# Designing a minibinder for a lactococcin 972 family bacteriocin

The target is a bacteriocin of the lactococcin 972 family, from Bacillota. Its binding site combines a helical region, neighboring loops and the edge of a strand. The binder is a helical protein of 91 residues.

Target sequence: MKVMKKFVFLSLATALLVTPTSAFADSSLIVSEEGIGMEVYNPIMQNEAFSMINQNTRSTIDGDKVDVAGGKLWTTWKDGREFKGNYYHSTKEHRSSAKNSTSAEPKRSKWVSKGITAVSPWVSQTAFGNRVFGATK

Starting binder sequence: NSSHISEETIELLEELLEAMLKGDAKAVKRIIKKLLKAIKKEVSDKEEAALYMYKLYLISRDISSPNISEEAKEQDFKFVKRLYKELKKRQ

Structure prediction before any mutation:
């Protein structure tokens, strides 16, 4: 009991509750007027203290691609502070958007042709409510 | 037990929850600053500690925004409440 509570709860619950990569699958999708999307988390929180300790220059890191409405939706993160949404669709005109929980309006890409990755403007991250969306016409 | 959480850290979390309920942004930021140090010292799993510290840091920054949504405030509070319950088990 004591050992099981300590070890399993610490490593599993904390990491998975905050940054569960597998939870970005279709079962966690959000339907909104911006399209179909998901809540997103900074990959640095998943990938390690080593990245944060060893980085001396600013860099970007991409989140995993998720199947959304027949396309691929993913994030790009800068400095662990900002993120943007990327949405690729091979057959439909489409758009990406991103929002946080401290602004009323999402930031949106233009509508782009099939086969082009739609890229939203950068959005500052908040502790919760960072979301990206893909929309098709 | 590789992590042993001090009574002072638990008291800081209780104070933080109270400050968040009152909407006292200055107190929230002050208490979180202390919690970052305590968590870094007391939570032995470095990835776990970094996660808590990172999330608390963002909460302290977000509460300064006049436009923070009520949903985000609720999620912030729920996170701190969950952290409190978890760390209290290790007291």
């Amino acid at each position: 009991m004591k050992v099981m509570k300590k070890f399993v709860f610490l490593s599993l619950a904390t990491a998975l509750l905050v940054t569960p990569t597998s939870a970005f699958a279709d079962s966690s999708l959000i339907v909104s007027e911006e399209g179909i999307g998901m809540e997103v988390y900074n990959p640095i929180m998943q990938n390690e203290a080593f990245s944060m300790i060893n980085q001396n220059t600013r860099s970007t890191i991409d989140g995993d691609k998720v199947d959304v409405a027949g396309g691929k939706l993913w994030t790009t993160w800068k400095d662990g502070r900002e993120f943007k949404g990327n949405y690729y669709h091979s057959t439909k005109e489409h758009r990406s958007s991103a929002k946080n929980s401290t602004s009323a309006e999402p930031k949106r890409s233009k509508w782009v042709s099939k086969g082009i990755t739609a890229v939203s403007p950068w959005v500052s991250q908040t502790a919760f409510g960072n979301r990206v969306f893909g929309a098709t016409k | 037990n590789s992590s042993h959480i001090s009574e002072e850290t638990i008291e800081l979390l209780e104070e933080l929850l109270e400050a968040m309920l009152k909407g006292d942004a200055k107190a929230v930021k002050r208490i979180i600053k202390k919690l970052l140090k305590a968590i870094k010292k007391e939570v032995s799993d470095k990835e776990e500690a970094a996660l808590y510290m990172y999330k608390l840091y963002l909460i302290s920054r977000d509460i300064s925004s006049p436009n923070i949504s009520e949903e985000a405030k609720e999620q912030d509070f729920k996170f701190v409440k969950r952290l409190y319950k978890e760390l209290k088990k290790r007291q």

All structures and binding effects here are model predictions, not experimental findings.

Initially, binder helix 3 runs from target Asn42 and Met45 toward target Gln125 to Ala127. The following loop meets target Ser101 and Thr102, and helix 4 rests against target Phe128. Each design is built from, and compared with, the best so far, called the working design. Residues belong to the binder unless identified as the target's.

## 1. Positions 69 and 89

Together, Ser69 to Thr and Lys89 to Ile improve predicted binding, and both enter the working design. Thr69 retains the loop's backbone hydrogen bond to target Ser101 and now also packs against it, plausibly through its extra methyl group. Position 89, in helix 4, stays clear of the target. Elsewhere, Met53 and Tyr57 gain contact with target Phe50 and Ile53, respectively. Neither mutation can be credited alone.

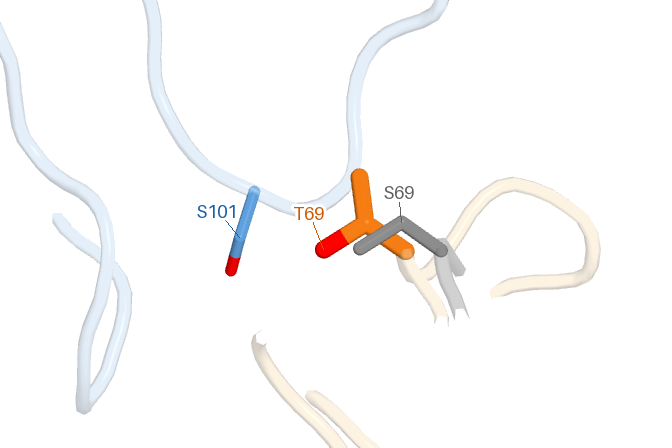
Ser69 to Thr beside target Ser101, with the old side chain gray, the new one orange and target residues blue. These views use one predicted model apiece and draw its polar contacts as dashes; a bond that most other predictions lack is treated as absent in the text.

## 2. Positions 54 and 69

Tyr54 to Met with Thr69 to Gln is predicted to make a far poorer binder, and is discarded. In helix 3, Tyr54 packs against target Gln46, Ala49, Phe50 and Ile53 and hydrogen-bonds to target Gln125. Methionine, lacking ring and hydroxyl, touches only target Asn42 as the binder shifts. Gln69 preserves the Ser101 contacts on the target, so suspicion falls on position 54.

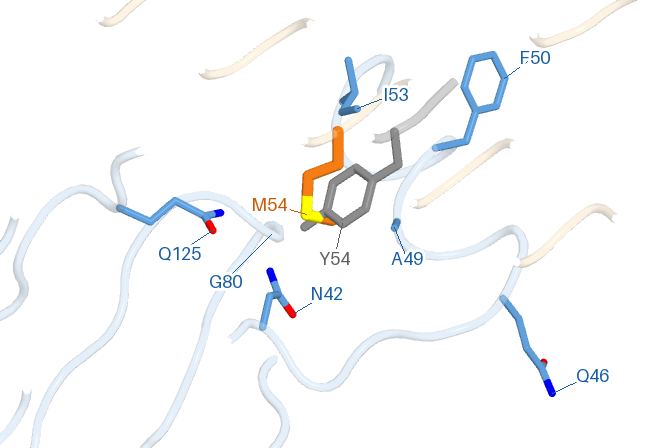
Tyr54 to Met among target Asn42, Gln46, Phe50, Ile53 and Gln125.

## 3. Positions 67 and 82

With Asn67 to His and Arg82 to Leu, predicted binding is about the same, and the working design stands. Both original residues merely graze the target. His67 in the loop now packs against target Ala104, and Leu82 in helix 4 against target Leu16, without evident benefit.

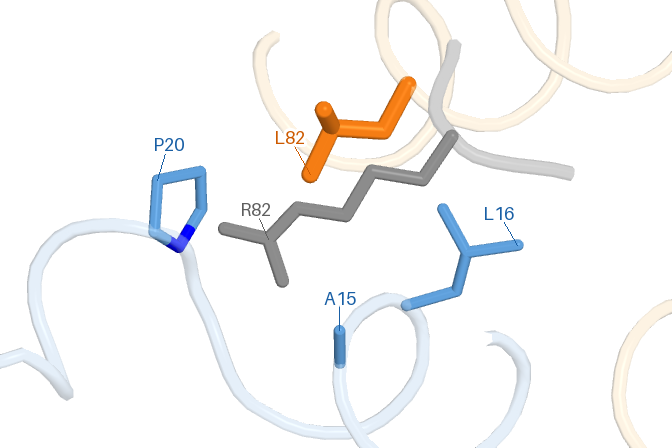
Arg82 to Leu near target Ala15, Leu16 and Pro20.

## 4. Positions 69, 75 and 86

The design carrying Thr69 to Ser, Gln75 to Lys and Glu86 to Ala is expected to bind less strongly, and is dropped. Ser69 keeps the backbone bond but loses packing against target Ser101. In a shifted pose, Lys75 of helix 4 stays against target Phe128 and forms a salt bridge to target Glu39, though nearby target Arg131 may repel it. Ala86 gains only a glancing contact.

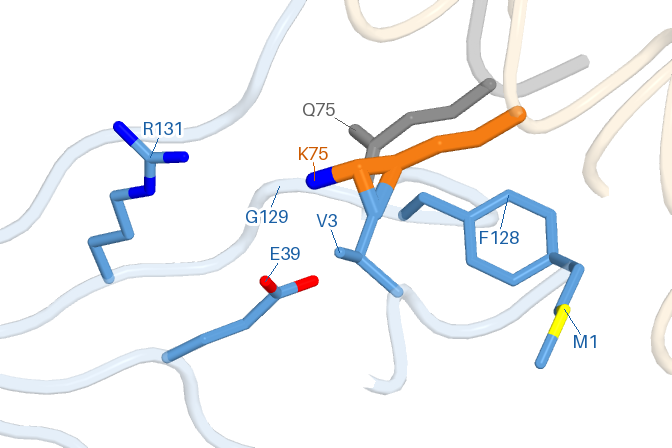
Gln75 to Lys with target Glu39, Phe128 and Arg131.

## 5. Positions 50 and 72

Introducing Ala50 to Gln and Ala72 to Gln greatly impairs predicted binding, so neither is kept. Ala50 in helix 3 lies against target Asn47, and Ala72 in helix 4 brushes target Ser101. Longer side chains may crowd either spot, but the modelled complex is too uncertain to tell.

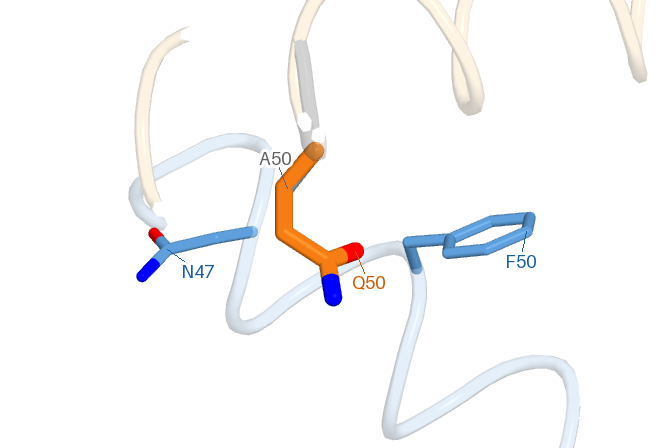
Ala50 to Gln, laid onto the earlier pose, near target Asn47 and Phe50.

## 6. Positions 50, 75 and 82

Ala50 to Thr, Gln75 to Lys and Arg82 to Glu leave predicted binding essentially unchanged, and are not adopted. The binder shifts, and position 50 trades target Asn47 for target Met52. Lys75 again sits near both target Glu39 and Arg131, while Glu82 loses touch with the target. Position 50 apparently tolerates modest enlargement.

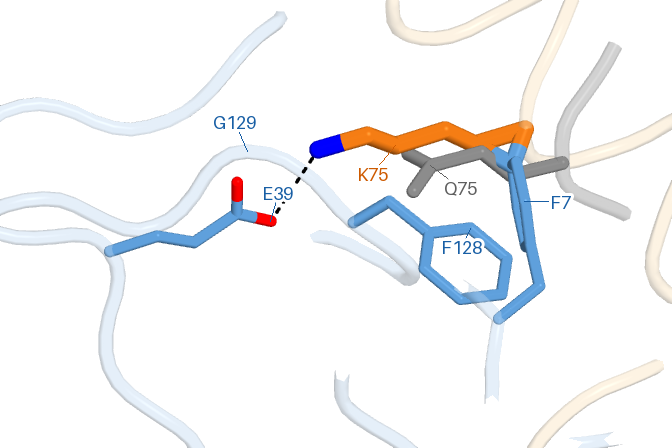
Gln75 to Lys near target Phe7, Glu39 and Phe128.

## 7. Positions 79 and 86

With Phe79 to Ile and Glu86 to Gln, predicted binding is much weaker, and the pair is rejected. No reliable arrangement of the complex emerges. Glu86 has no lasting target contact to lose, whereas Phe79 in helix 4 packs against target Phe128. Replacing its flat ring with a branched side chain is the likelier cause.

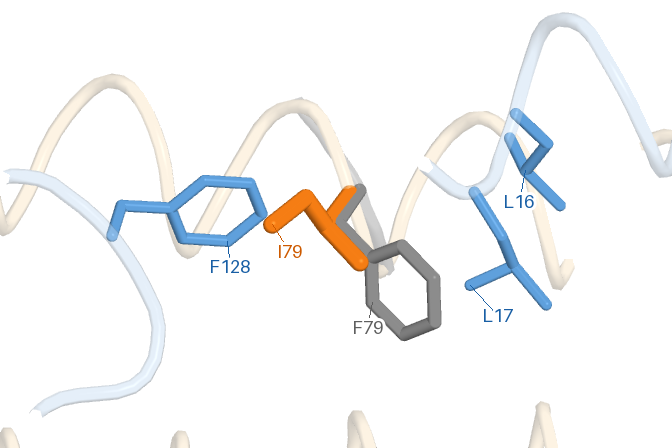
Phe79 to Ile, laid onto the earlier pose, near target Leu16, Leu17 and Phe128.

## 8. Positions 51, 65 and 68

The combination of Leu51 to Glu, Ser65 to Asn and Ile68 to Leu is expected to bind more strongly, and becomes the working design. Glu51 in helix 3 gives up contact with target Gln46. In the loop, Asn65 loses serine's hydrogen bond to target Thr102, while position 68 moves from that residue to target Thr126.

As the binder shifts, Asn67 gains a backbone hydrogen bond with target Ser103, and Thr69 packs against target Thr102. This reseating of the loop may outweigh contacts lost by Leu58, Arg61 and Asp62, although no mutation is isolated.

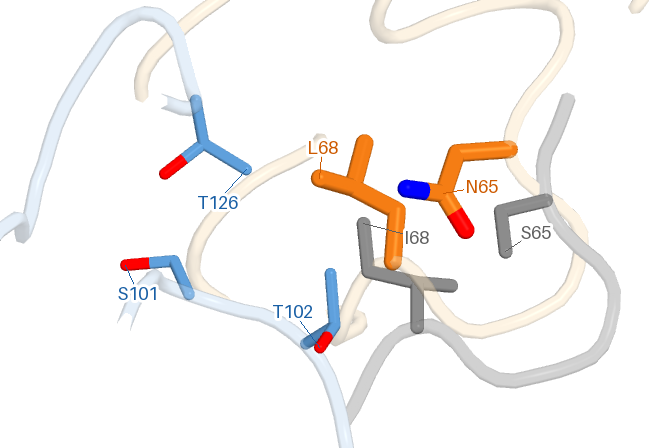
Ile68 to Leu and Ser65 to Asn with target Ser101, Thr102 and Thr126.

## 9. Positions 58, 69 and 76

Leu58 to Ile, Thr69 to Ser and Asp76 to Asn sharply impair predicted binding, and are set aside. Position 58 in helix 3 keeps target Ala127 but exchanges target Gln125 for Thr126. Ser69 loses packing against target Thr102 and a hydrogen bond to target Ser101, while position 76 remains peripheral. Asp62 and Leu68 also lose their hold, suggesting that side-chain shape here helps seat both helix and loop.

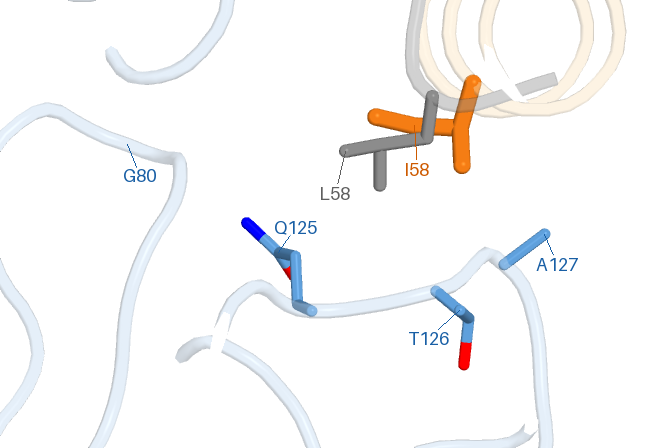
Leu58 to Ile with target Gln125, Thr126 and Ala127.

## 10. Positions 51 and 68

Glu51 to Phe with Leu68 to His is predicted to give a poorer binder, and is not retained. Position 51 stays off the target. Polar His68 leaves target Thr126 to hydrogen-bond with target Ser101 and pack against target Thr102. The binder shifts and Asn67 loses its backbone bond, so leucine's nonpolar contact may position the loop better.

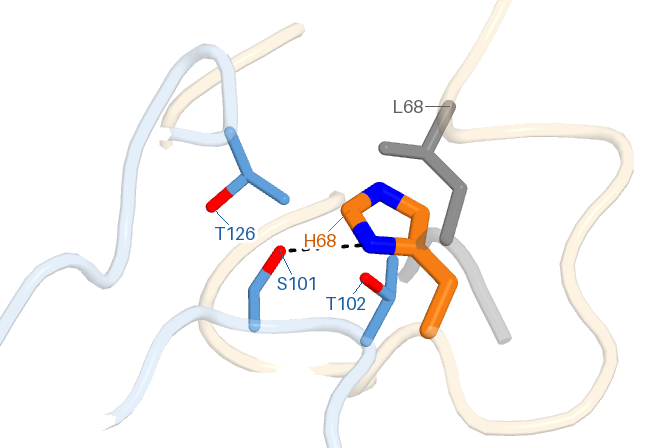
Leu68 to His with target Ser101, Thr102 and Thr126.

## 11. Positions 48, 54 and 59

With Glu48 to Asp, Tyr54 to Leu and Ile59 to Trp, all in helix 3, predicted binding is far weaker, and the working design stands. Tyr54 hydrogen-bonds to target Asn42, Gln125 and the Gly80 backbone, and packs against target Met45 and Ile53. Leucine cannot form these side-chain bonds and, in a shifted pose, reaches only target Met52. Positions 48 and 59 contribute little before or after, implicating position 54.

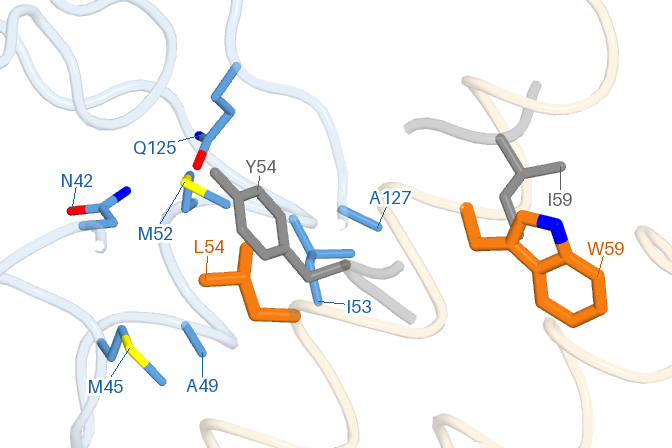
Tyr54 to Leu and Ile59 to Trp with target Asn42, Met45, Met52, Gln125 and Ala127.

## 12. Positions 58, 72 and 82

The design with Leu58 to Glu, Ala72 to Phe and Arg82 to His is expected to bind much less strongly, and is discarded. Its placement is uncertain. Glu58 could bury a charge where leucine packs against target Gln125 and Ala127, or Phe72 could crowd target Ser101. Position 82, which only brushes target Leu12, has tolerated other replacements.

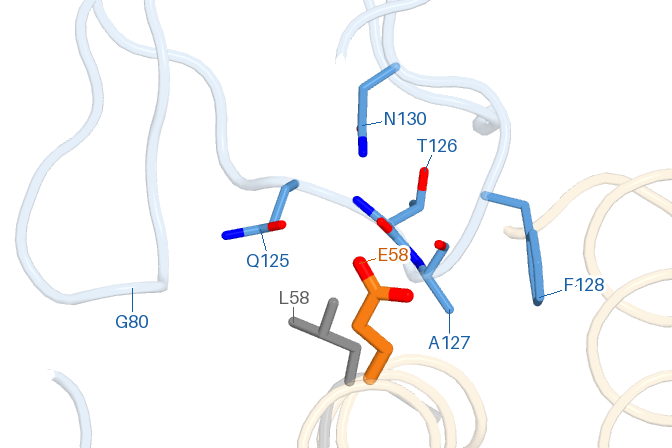
Leu58 to Glu, laid onto the earlier pose, near target Gln125, Thr126 and Ala127.

## 13. Positions 61, 67 and 75

Arg61 to Ser, Asn67 to His and Gln75 to Tyr impair predicted binding, and are dropped. The binder shifts, but His67 retains the backbone bond to target Ser103, and Tyr75 still meets target Phe128. Ser61 in helix 3 loses arginine's contact with target Arg81, packing that may be useful despite the like charges.

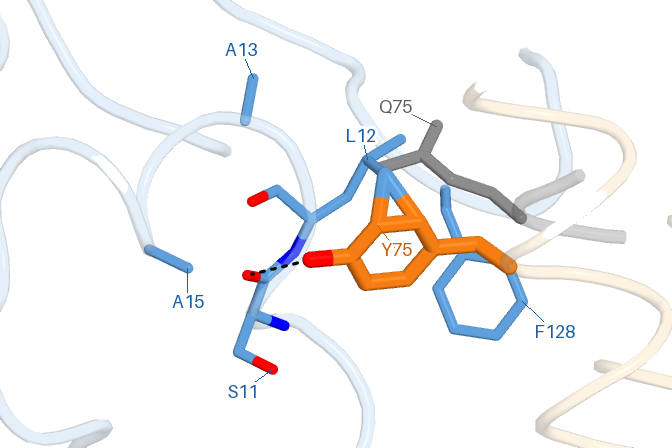
Gln75 to Tyr near target Leu12, Ala15 and Phe128.

## 14. Positions 54, 75 and 76

Tyr54 to Glu, Gln75 to Lys and Asp76 to Ser are predicted to make an equally good binder, so the working design remains. Glu54 gives up tyrosine's contacts but, in a shifted pose, packs against target Gln46 and forms a salt bridge with target Arg81. Lys75 pairs with target Glu39, and Ser76 touches target Phe128. These gains may offset the lost ring and loosened loop. Glutamate offers a polar interaction that methionine and leucine cannot.

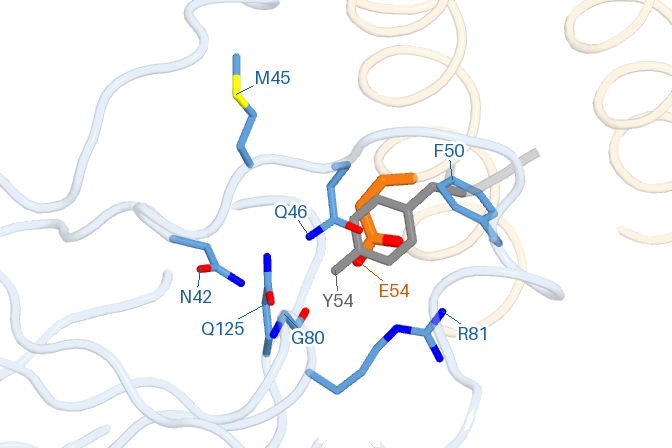
Tyr54 to Glu with target Asn42, Gln46, Arg81 and Gln125.

## 15. Positions 52 and 75

With Tyr52 to Phe and Gln75 to Lys, predicted binding is about the same, and neither is adopted. Position 52 in helix 3 has no persistent target contact. Lys75 packs against target Phe128 as glutamine does, this time without a salt bridge, suggesting that either side chain's methylene groups suffice.

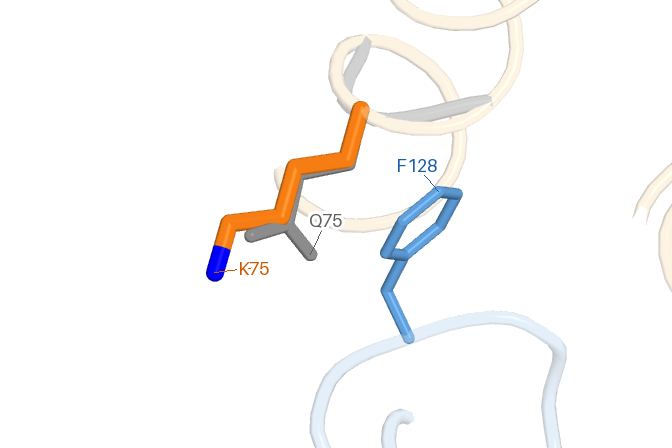
Gln75 to Lys beside target Phe128, with the old binder laid onto the new pose.

## 16. Positions 46, 51 and 79

The design carrying Lys46 to Ile, Glu51 to Lys and Phe79 to Leu is expected to bind far less strongly, and is rejected. Positions 46 and 51 remain off the target. Leu79 still touches target Phe128, but the binder shifts and Tyr54 loses target Ile53. The contacts explain little of so large a drop, although design 7 also suffers on losing this ring.

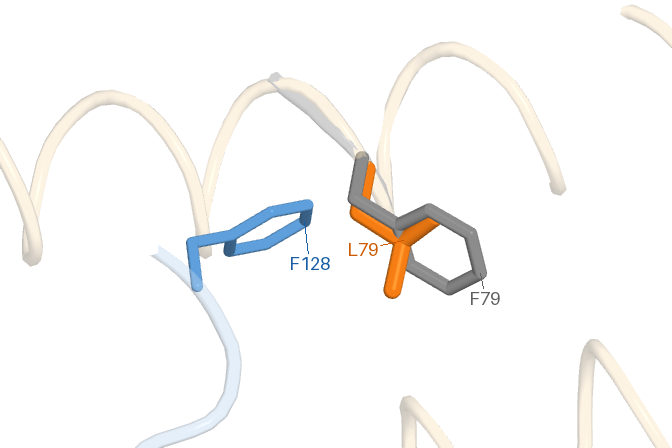
Phe79 to Leu beside target Phe128, with the old binder laid onto the new pose.

## 17. Positions 36, 47 and 50

Leu36 to Tyr, Glu47 to Trp and Ala50 to Leu impair predicted binding, and are not kept. In helix 3, Trp47 moves from target Asn47 to target Glu48, and Leu50 only skims the surface. Both Tyr36 in helix 2 and the unchanged Met53 lose contact with target Phe50, so the added bulk may displace a useful hydrophobic cluster.

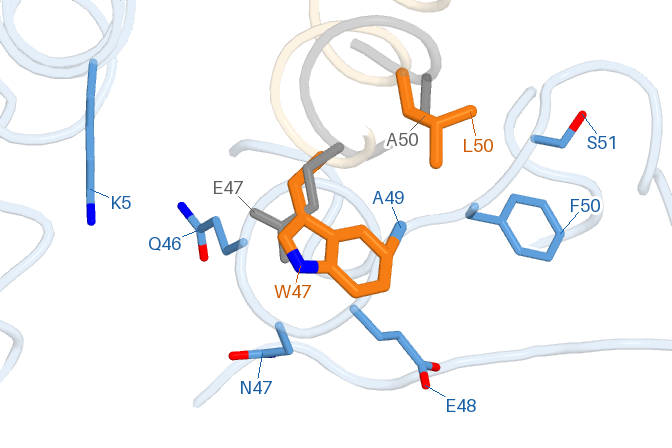
Glu47 to Trp and Ala50 to Leu near target Asn47, Glu48 and Phe50.

## The final design and what the target favors

Design 8 is the best overall, carrying Leu51 to Glu, Ser65 to Asn, Ile68 to Leu, Ser69 to Thr and Lys89 to Ile. It is predicted to bind far better than the starting binder, with a confidently modelled interface.

Final binder sequence: NSSHISEETIELLEELLEAMLKGDAKAVKRIIKKLLKAIKKEVSDKEEAAEYMYKLYLISRDISNPNLTEEAKEQDFKFVKRLYKELKIRQ

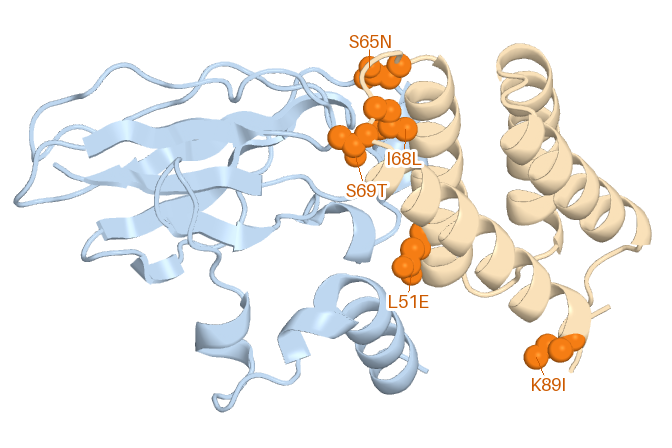
The final complex, with the target pale blue, the binder pale orange and side chains differing from the start as orange spheres.

Because mutations come in groups, preferences at single positions are inferences. At the target's helical region, the predictions favor Leu36, Met53 and Tyr57 around target Phe50, and Tyr54 for combined packing and hydrogen bonding. Glutamate at 54 is tolerated alongside other mutations, whereas purely nonpolar replacements fare badly.

Along target Gln125 to Phe128, the predictions favor Leu58 for packing, Lys55 and Asp62 for backbone hydrogen bonds, and an aromatic ring at 79. Glutamine and lysine both suit position 75, and Arg61 appears worth keeping against target Arg81. In the loop, Leu68 and Thr69 supply packing while backbone bonds engage target Ser101 and Ser103.

The predictions disfavor bulk at position 72 or around 47 and 50, isoleucine or glutamate at 58, serine at 69, and loss of the ring at 79.